# A nanobody at the helix and strand edge of a Nocardia SCP2 protein

The target is an SCP2 domain-containing protein from Nocardia, possibly a single domain of the full chain.

Target sequence: MAATSKLEYVSPEWLDAVASIVAGLLRGHDLDALDYCLCEDLTDPPPGRANTPAGTLSWFIRIRDNTFEVGGGTVDEPTVRIVADYATHHDLSRRIWAGNPDAIAAARHRRHLATTSGQLRVEGDLPAAPPTIRELITHLHDPVAEITA

Starting nanobody: DVQLVESGGGLVQPGGSLRLSCAYSGSDFRLSSLDWYRQAPGKERELVAGIRVGLGDGADSTNYADSVKGRFTISRDSAKNTVYLQMNSLKPEDTAVYYCNAIMKRRYGARQYWGQGTQVTVSS

Modelled complex:
């Protein structure tokens, strides 16, 4: 029995749902040694959607002090920052991978092309993230895509 | 100011039953998930059963270790802020200290908490 309702990307309701998804993915993991923050700054969001003075629609996941937070807005010094245009990133974030190797490879290739073209920028070393963080990021995609309008 | 209080452990013969309780409290926090782990002497701590509170009005979901499926049942009574582990058909290999582990959520963020543990001994 599953009922899926779509939530506006990076809305308060969406952030609450993502926090619940993150909680589920972190179950049983020891968070004591982790100090990590992933921030996404989405540029050129739809009119009225920006939530930062710089005009981005931003959100973050922070793990620190044996706790985590999912919040709206930007962070001054995250461990990794992703800066991407809203339209491209919104489209990519809604695509279900469902363990399809071709879909995953296509997403990775598109991310690479967006990075080289300047449509997406990653500050920090995302591949070097601790195993718990890498697992979180990997498994977060589809559940979030399923709830995103 | 979150508190987890485990109870219900004890000594029981093989084939017997016990019900463990984990009562959680804390203003401004709501349960996101609660797991029962166990640790026997000289062994690593292992997940026994877990419950994840459903999103919105969705149903809770549960999961079990293969070694306890069909014998243990996890359930939640939200009115009493308590999660139960009903343990039936107990075996000597179920002997361990049982711990509850809860993720408690508020509007932004959540925190993991561990209980102090309760001893379950299954012996002739």
């Amino acid at each position: 029995m599953a009922a899926t309702s779509k939530l506006e990307y990076v809305s308060p309701e969406w952030l609450d749902a993502v926090a619940s998804i993150v909680a589920g993915l972190l179950r049983g993991h020891d968070l004591d040694a982790l100090d990590y923050c992933l921030c996404e700054d989405l540029t050129d969001p739809p009119p009225g959607r920006a939530n930062t003075p710089a005009g981005t629609l931003s959100w973050f996941i922070r793990i620190r002090d044996n706790t985590f937070e999912v919040g709206g807005g930007t962070v001054d010094e995250p461990t990794v920052r992703i800066v991407a245009d809203y339209a491209t990133h919104h489209d990519l974030s809604r695509r279900i991978w469902a363990g399809n190797p071709d879909a995953i490879a296509a997403a990775r290739h598109r991310r690479h092309l967006a990075t080289t073209s300047g449509q997406l920028r990653v500050e920090g070393d995302l591949p070097a993230a601790p195993p718990t963080i890498r697992e979180l990021i990997t498994h977060l995609h589809d559940p979030v895509a399923e709830i995103t309008a | 100011d979150v508190q987890l209080v485990e109870s219900g452990g004890g000594l029981v013969q093989p084939g017997g039953s016990l019900r463990l309780s984990c009562a959680y409290s804390g203003s401004d926090f709501r349960l996101s998930s609660l797991d029962w782990y166990r640790q026997a002497p000289g062994k690593e701590r292992e997940l026994v059963a877990g419950i994840r509170v459903g999103l919105g009005d969705g149903a809770d979901s549960t999961n079990y270790a293969d070694s306890v499926k069909g014998r243990f049942t996890i359930s939640r009574d939200s009115a009493k802020n308590t999660v139960y582990l009903q343990m039936n058909s107990l075996k000597p290999e179920d002997t361990a200290v049982y711990y509850c582990n809860a993720i408690m959520k508020r509007r932004y963020g959540a925190r993991q908490y561990w209980g102090q543990g309760t001893q379950v001994t299954v012996s002739s």

The target's site comprises a helical face from Pro12 to Leu26, the following loop from Arg27 to Asp32, and a loop and strand from Asp65 to Val70. Numbering is sequential along each chain, not by an antibody scheme. All structures and binding outcomes here are computed, not measured. Each mutant is made from, and compared with, the incumbent, the best design so far.

## 1. G109P

Binder Gly109, in CDR3, grazes target Phe68, Glu69 and Val70. With proline here, the mutant comes out behind in the prediction, and glycine stays. No reliable pose emerges, so contacts cannot explain the loss. Proline restricts the backbone and lacks an amide hydrogen, which may hinder the loop from lying along the target strand.

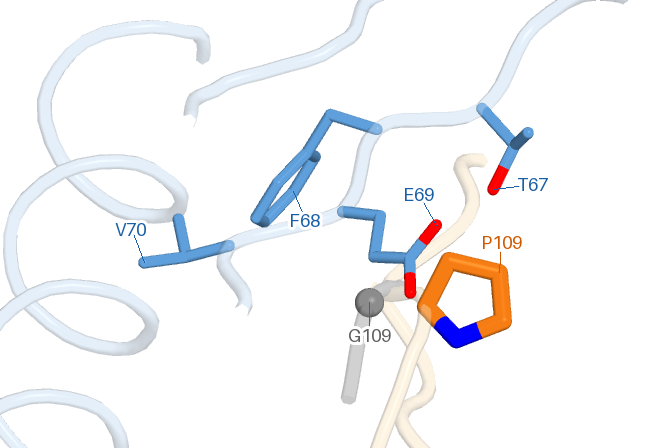
G109P laid onto the earlier pose, with the old residue gray, the new orange, and target Thr67, Phe68, Glu69 and Val70 blue. The close-ups each come from a single predicted structure, whose polar contacts are dashed; the text goes by what most predictions agree on, which may be fewer bonds.

## 2. I51A

Ile51, in the binder's CDR2, makes only marginal contact with target Arg27. Alanine is predicted to be tolerated, without displacing the incumbent. Ala51 has no consistent partner, suggesting that this side chain matters little to recognition. CDR3 gains backbone hydrogen bonds to target Phe68 and Val70 and contact with Glu69, to no net benefit.

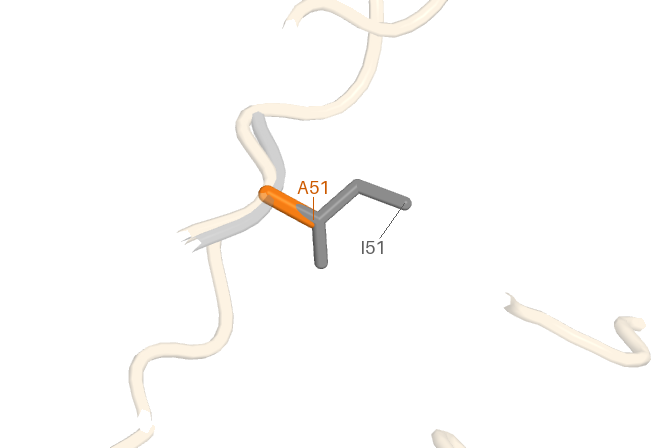
I51A, with the old binder laid onto the new pose and no target residue close enough to draw.

## 3. K105M

In CDR3, Lys105 forms a salt bridge with target Asp16 and rests against Ala19. Computed binding goes up sharply with methionine, and this mutant becomes the incumbent.

Met105 keeps the Ala19 contact, while the backbone of binder Tyr108 now hydrogen-bonds to Asp16. A close approach of like charges, binder Arg52 and target Arg27, also disappears. A flexible, nonpolar chain probably suits this part of the helix because it avoids the cost of stripping water from a charge, which a salt bridge does not always repay.

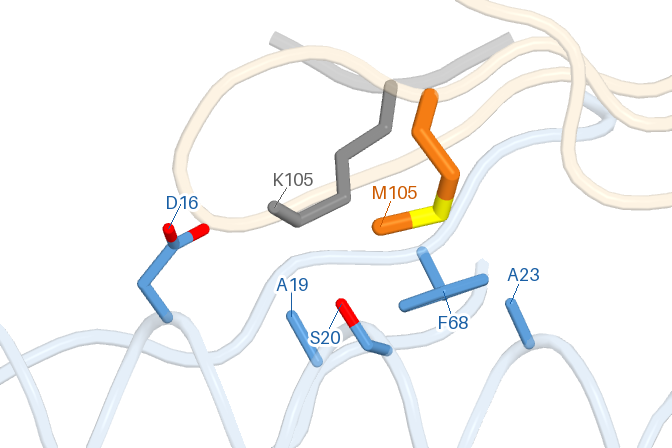
K105M with target Asp16, Ala19, Ser20, Ala23 and Phe68.

## 4. S32I

Ser32 of CDR1 lies just within reach of target Ala23. The isoleucine mutant ranks far lower and is discarded. The pose shifts: binder Ile32 meets target Asp16, and binder Arg30 forms a salt bridge to the same residue. Binder Tyr108 loses its bond to Asp16, and Gln112 its hold on target Leu31. The branched side chain may fit poorly in the original pose, with the new contacts failing to replace the old.

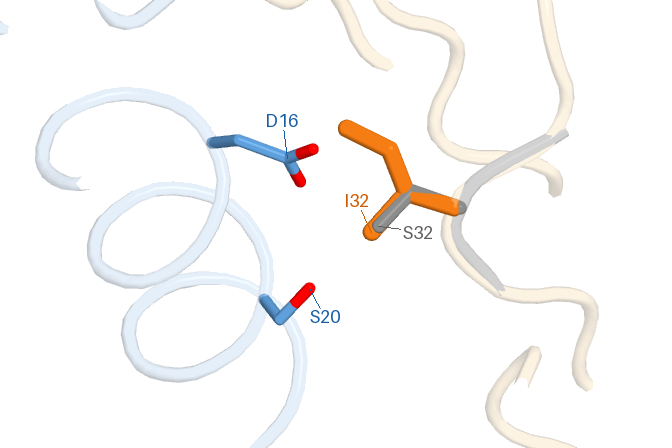
S32I near target Asp16 and Ser20, with the old binder laid onto the new pose.

## 5. A110M

Ala110 of CDR3 lies against target Phe68, and their backbones share a hydrogen bond. Methionine is predicted to be severely damaging, so alanine remains. The mutant cannot be placed confidently on the target. A plausible reason is that the closely paired backbones leave no room for a long side chain.

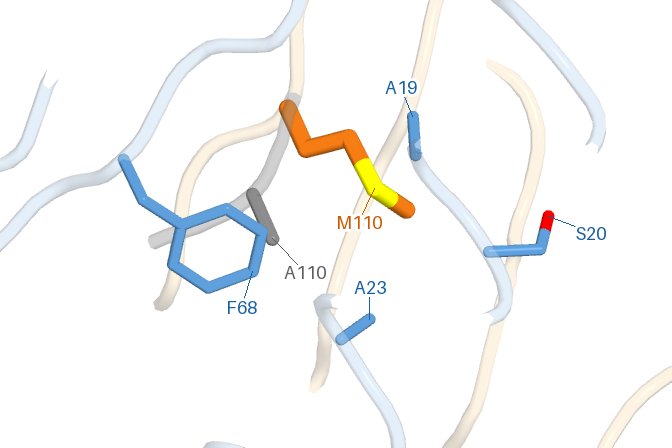
A110M with target Ala19, Ser20, Ala23 and Phe68.

## 6. I103M

Ile103, also in CDR3, contacts target Ala23 and Arg27. The methionine mutant outperforms the incumbent in silico by a wide margin and replaces it, with K105M retained. Met103 reaches target Leu26 and Leu31. Both the old and new side chains are nonpolar, so the gain likely comes from shape: an unbranched chain can extend to the hydrophobic patch where the helix ends.

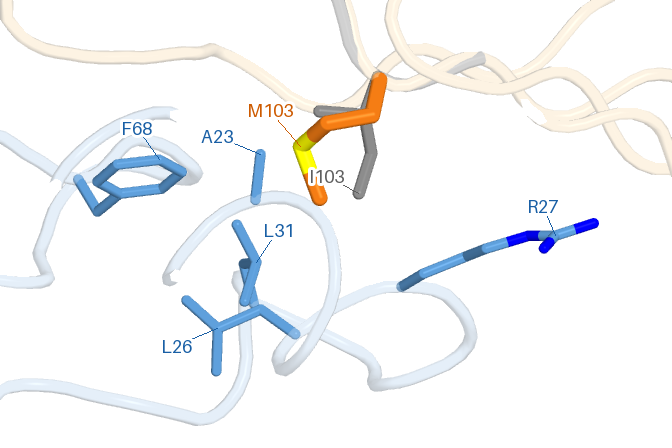
I103M among target Ala23, Leu26, Arg27, Leu31 and Phe68.

## 7. G109S

Binder Gly109 now skims target Ala19, Phe68 and Glu69. Serine leaves computed binding about level and is not adopted. Ser109 leans on Glu69, and binder Met105 adds contacts with target Ser20 and Ala23, but binder Tyr108 loses its hydrogen bond to Asp16. There seems to be room for a small side chain, with gains and losses cancelling.

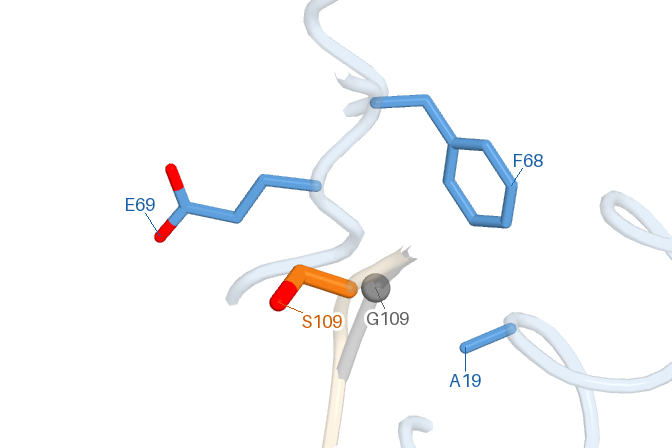
G109S beside target Ala19, Phe68 and Glu69.

## 8. D35Y+G50S+Y108W

Asp35 of CDR1 forms a salt bridge with target Arg27, which Gly50 of CDR2 only brushes. Tyr108 of CDR3 covers target Pro12, Leu15 and Asp16, and its backbone bonds to Asp16 and Val70. The triple mutant falls far behind in the prediction and is dropped.

Trp108 preserves the tyrosine's contacts and adds a bond to the Pro12 backbone, while Ser50 has no steady partner. Tyr35 touches Arg27 but cannot balance its charge. That arginine also loses its hydrogen bond from binder Asn63 and again sits near binder Arg52. This disruption is the likeliest cause, though no mutation is isolated.

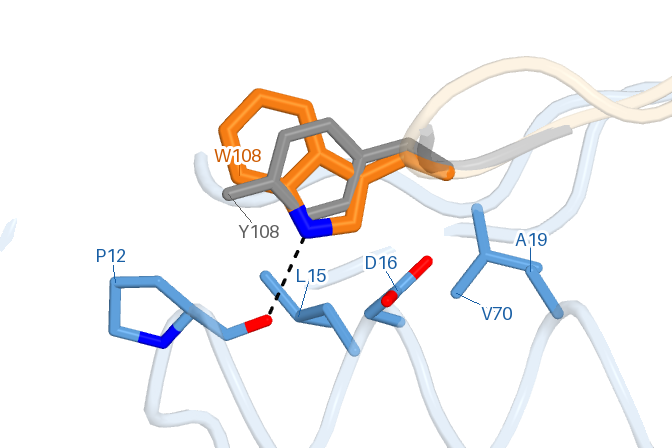
Y108W against target Pro12, Leu15, Asp16, Ala19 and Val70.

## 9. R107P+Y108G+A110G

Within CDR3, Arg107 lightly touches target Pro12 and Asp16, Tyr108 covers the start of the helix, and Ala110 meets target Phe68. Together the mutations are predicted to be tolerated, and the incumbent stands.

Both glycines give up side-chain packing but keep their backbone bonds to target Val70 and Phe68, and Pro107 hardly reaches Asp16. Binder Met103 and Met105 both gain contact with Phe68, perhaps compensating. Backbone pairing appears to matter more here than the side chains removed.

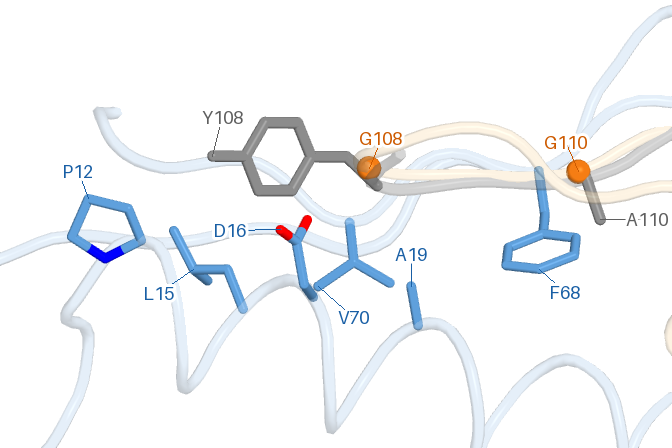
Y108G and A110G with target Pro12, Leu15, Asp16, Phe68 and Val70.

## 10. D35Y+M105Q+Q112T

Binder Asp35 pairs with target Arg27, and Met105 rests on target Ala19. Gln112 of CDR3 contacts target Leu31 and hydrogen-bonds to the backbones of His29, Leu31 and Asn66. Computed binding goes down steeply, and none of the mutations is kept.

In a shifted pose, Tyr35 lies against target Arg27 and Gly28 with no salt bridge, and binder Asn63 releases Arg27. Gln105 trades nonpolar contact for a bond to target Ser20. The shorter Thr112 keeps the Asn66 bond but loses those to His29 and Leu31. Any of these changes could contribute.

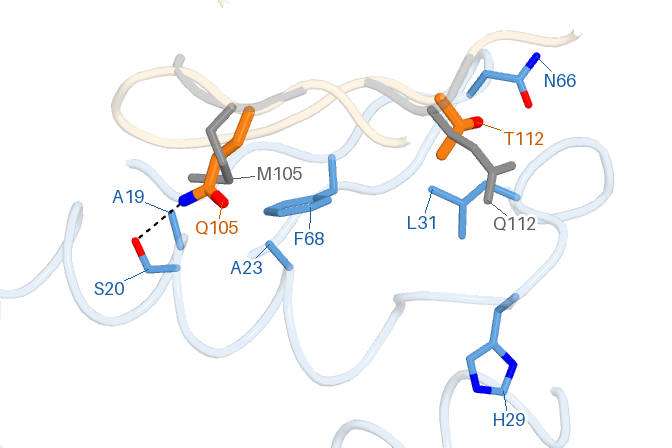
Q112T and M105Q with target Ala19, Ser20, His29, Leu31 and Asn66.

## 11. G50D+R52Y+Y108S

In CDR2, Gly50 grazes target Arg27, and Arg52 grazes Ser20, Gly24 and Arg27. Binder Tyr108 lies over target Pro12, Leu15 and Asp16. This mutant underperforms badly in silico, leaving the incumbent in place.

Asp50 takes over the salt bridge to Arg27 from binder Asp35, and binder Ser33 and Asn63 lose the arginine too. Tyr52 contacts Gly24 and Arg27, while Ser108 retains backbone pairing with target Val70. Since mutant 9 tolerates loss of the Tyr108 ring, the rearrangement around Arg27 is the stronger suspect: a new salt bridge may simply displace a better one.

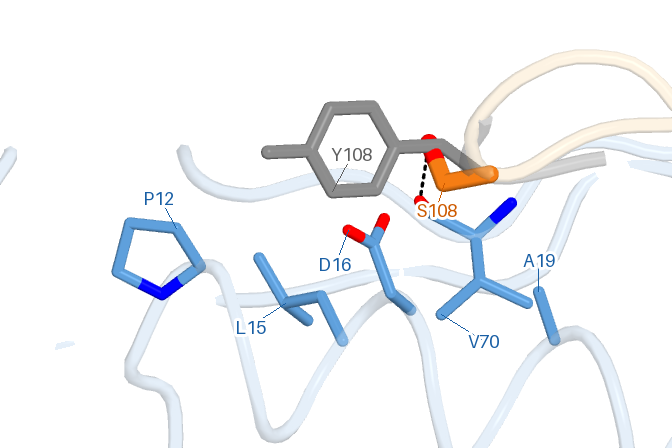
Y108S near target Pro12, Leu15, Asp16, Ala19 and Val70.

## 12. L55F

Leu55 of CDR2 touches Met1, at the target's N-terminus. The phenylalanine mutant ranks about the same, so leucine is retained. Phe55 contacts target Ser20 instead, apparently exchanging one peripheral contact for another of similar worth.

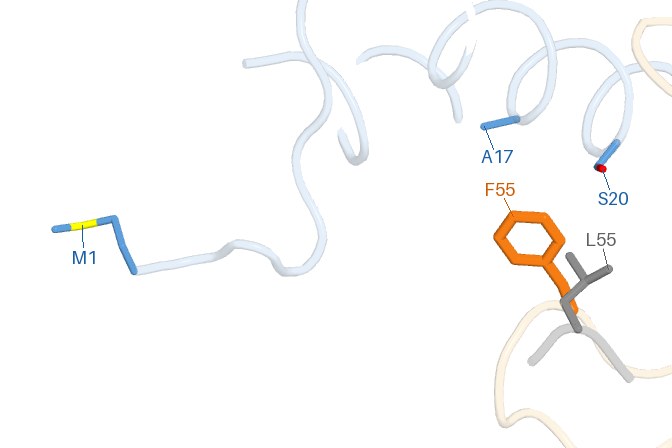
L55F with target Met1, Ala17 and Ser20.

## 13. S33R+L55G+G109E

Ser33 of CDR1 sits against target Arg27, binder Leu55 touches Met1, and binder Gly109 skims Ala19, Phe68 and Glu69. The combination is predicted to be highly damaging and is set aside. With no dependable pose, the cause is uncertain. Repulsion is plausible, since the old pose would put binder Arg33 beside target Arg27 and binder Glu109 beside target Glu69.

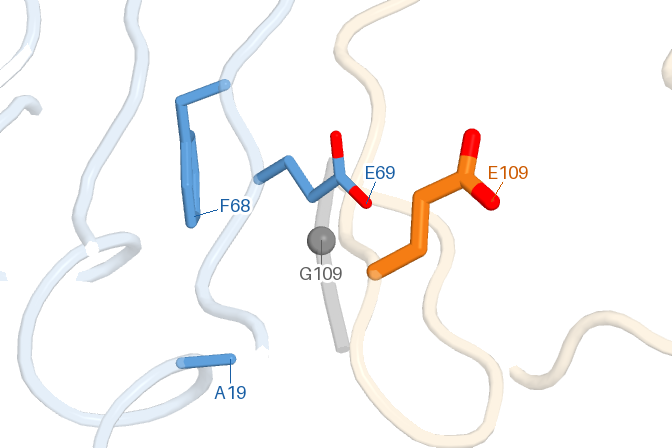
G109E with target Ala19, Phe68 and Glu69.

## 14. R107H+R111Y+Q112N

In CDR3, Arg107 makes glancing contact with target Pro12 and Asp16. Arg111 bonds to the backbone of target Asp65 and lies along Asn66 and Thr67, while Gln112 bonds to target His29, Leu31 and Asn66. The mutant ranks far below the incumbent, which stays.

His107 has no stable contact, and Tyr111 keeps only Thr67. Asn112, one methylene shorter than glutamine, still touches Leu31 and bonds to Asn66 but misses the His29 and Leu31 backbones. Binder Tyr108 also loses its Asp16 bond. The missing hydrogen bonds probably matter, though their shares cannot be separated.

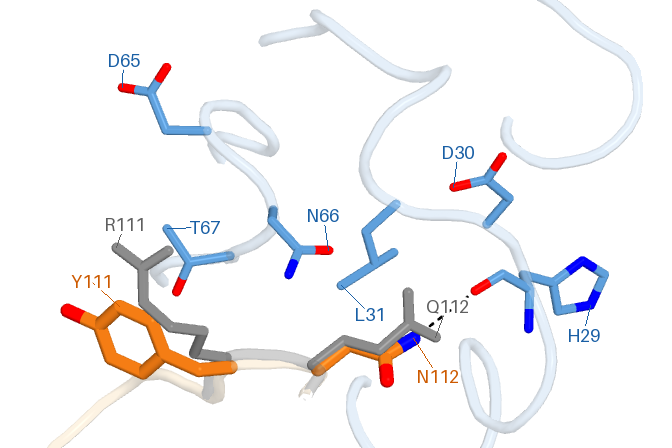
Q112N and R111Y with target His29, Leu31, Asp65, Asn66 and Thr67.

## 15. S32Y+G109S+A110G

Binder Ser32 scarcely reaches target Ala23, Gly109 lies loosely by target Ala19, Phe68 and Glu69, and Ala110 rests on Phe68. This mutant comes out ahead in the prediction, and all three mutations pass into the new incumbent.

Tyr32 lies over target Ala23 and Gly24 and hydrogen-bonds to the backbones of Ser20 and Gly24. Ser109 contacts Glu69, and Gly110 keeps its backbone bond to Phe68. Binder Met103 gains Phe68 and Met105 gains Ala23, while Tyr108 loses its Asp16 bond.

G109S is neutral alone and A110G appears in a neutral combination, which points toward Tyr32 without isolating it. A flat ring may settle over the helix's small residues in a way that branched isoleucine cannot.

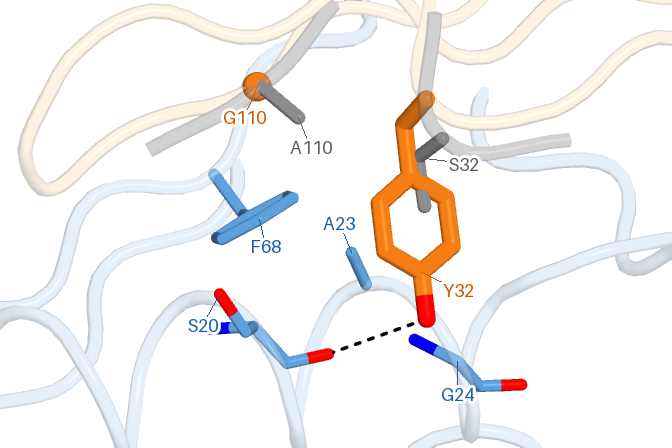
A110G and S32Y with target Ser20, Ala23, Gly24 and Phe68.

## 16. Y32F

Binder Tyr32 combines packing over target Ala23 and Gly24 with hydrogen bonds to the helix backbone. Removing its hydroxyl leaves computed binding essentially unchanged, and tyrosine stays. Phe32 keeps the packing without the bonds, and binder Met103 loses contact with target Leu26. Whatever this position contributes therefore seems to come mainly from the ring.

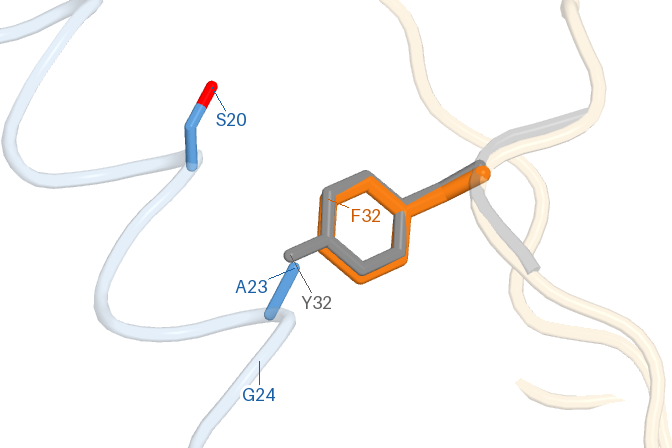
Y32F beside target Ser20, Ala23 and Gly24.

## 17. Y108F

Binder Tyr108 covers target Pro12, Leu15 and Asp16 and pairs its backbone with Val70. Phenylalanine draws level in the prediction, so the incumbent holds. Phe108 reproduces all these contacts, suggesting that the hydroxyl is dispensable. Binder Tyr32 loses its bond to target Ser20 at no evident cost.

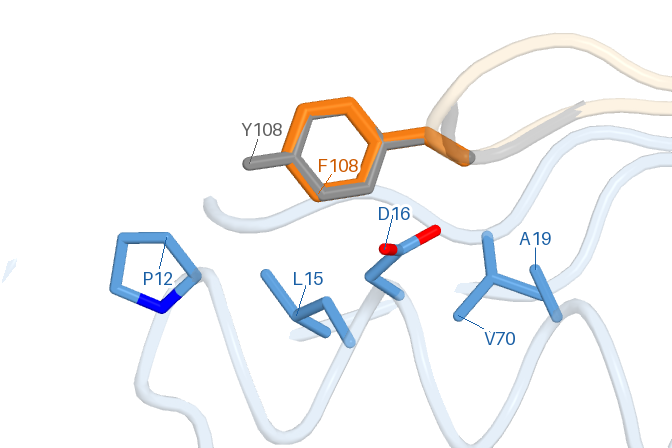
Y108F with target Pro12, Leu15, Asp16, Ala19 and Val70.

## What the target wants from a binder

The best design is mutant 15, which carries S32Y+I103M+K105M+G109S+A110G. It ranks far higher than the starting nanobody, and its interface is predicted with confidence.

Final sequence: DVQLVESGGGLVQPGGSLRLSCAYSGSDFRLYSLDWYRQAPGKERELVAGIRVGLGDGADSTNYADSVKGRFTISRDSAKNTVYLQMNSLKPEDTAVYYCNAMMMRRYSGRQYWGQGTQVTVSS

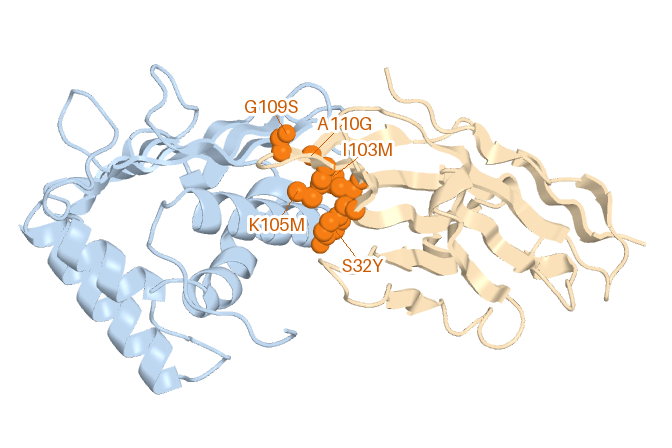
The final complex, with the target pale blue, the binder pale orange, and side chains that differ from the start as orange spheres.

The predictions favor nonpolar coverage of the target helix. The largest gains come from flexible, unbranched methionines at binder positions 103 and 105. In the final design, Met103 meets target Ala23, Leu26 and Phe68, and Met105 meets Ala19, Ser20 and Ala23. An aromatic ring at binder position 32, tyrosine or phenylalanine, appears to complement them.

Along the target strand, they favor backbone pairing from binder positions 108, 110 and 112 to Val70, Phe68 and Asn66. Small residues suit this stretch: glycine or serine at 109, and alanine or glycine at 110. The side chain at 108 seems less critical.

At the target's loops, they favor keeping binder Asp35, Ser33 and Asn63 around Arg27, and the long, polar Arg111 and Gln112 within reach of the backbone, although this evidence comes from combined mutations.

The predictions argue against isoleucine at binder position 32, proline at 109 and bulk at 110. Less certainly, they also disfavor a shorter side chain at 112, an acid that competes with Asp35, and like charges beside target Arg27 or Glu69.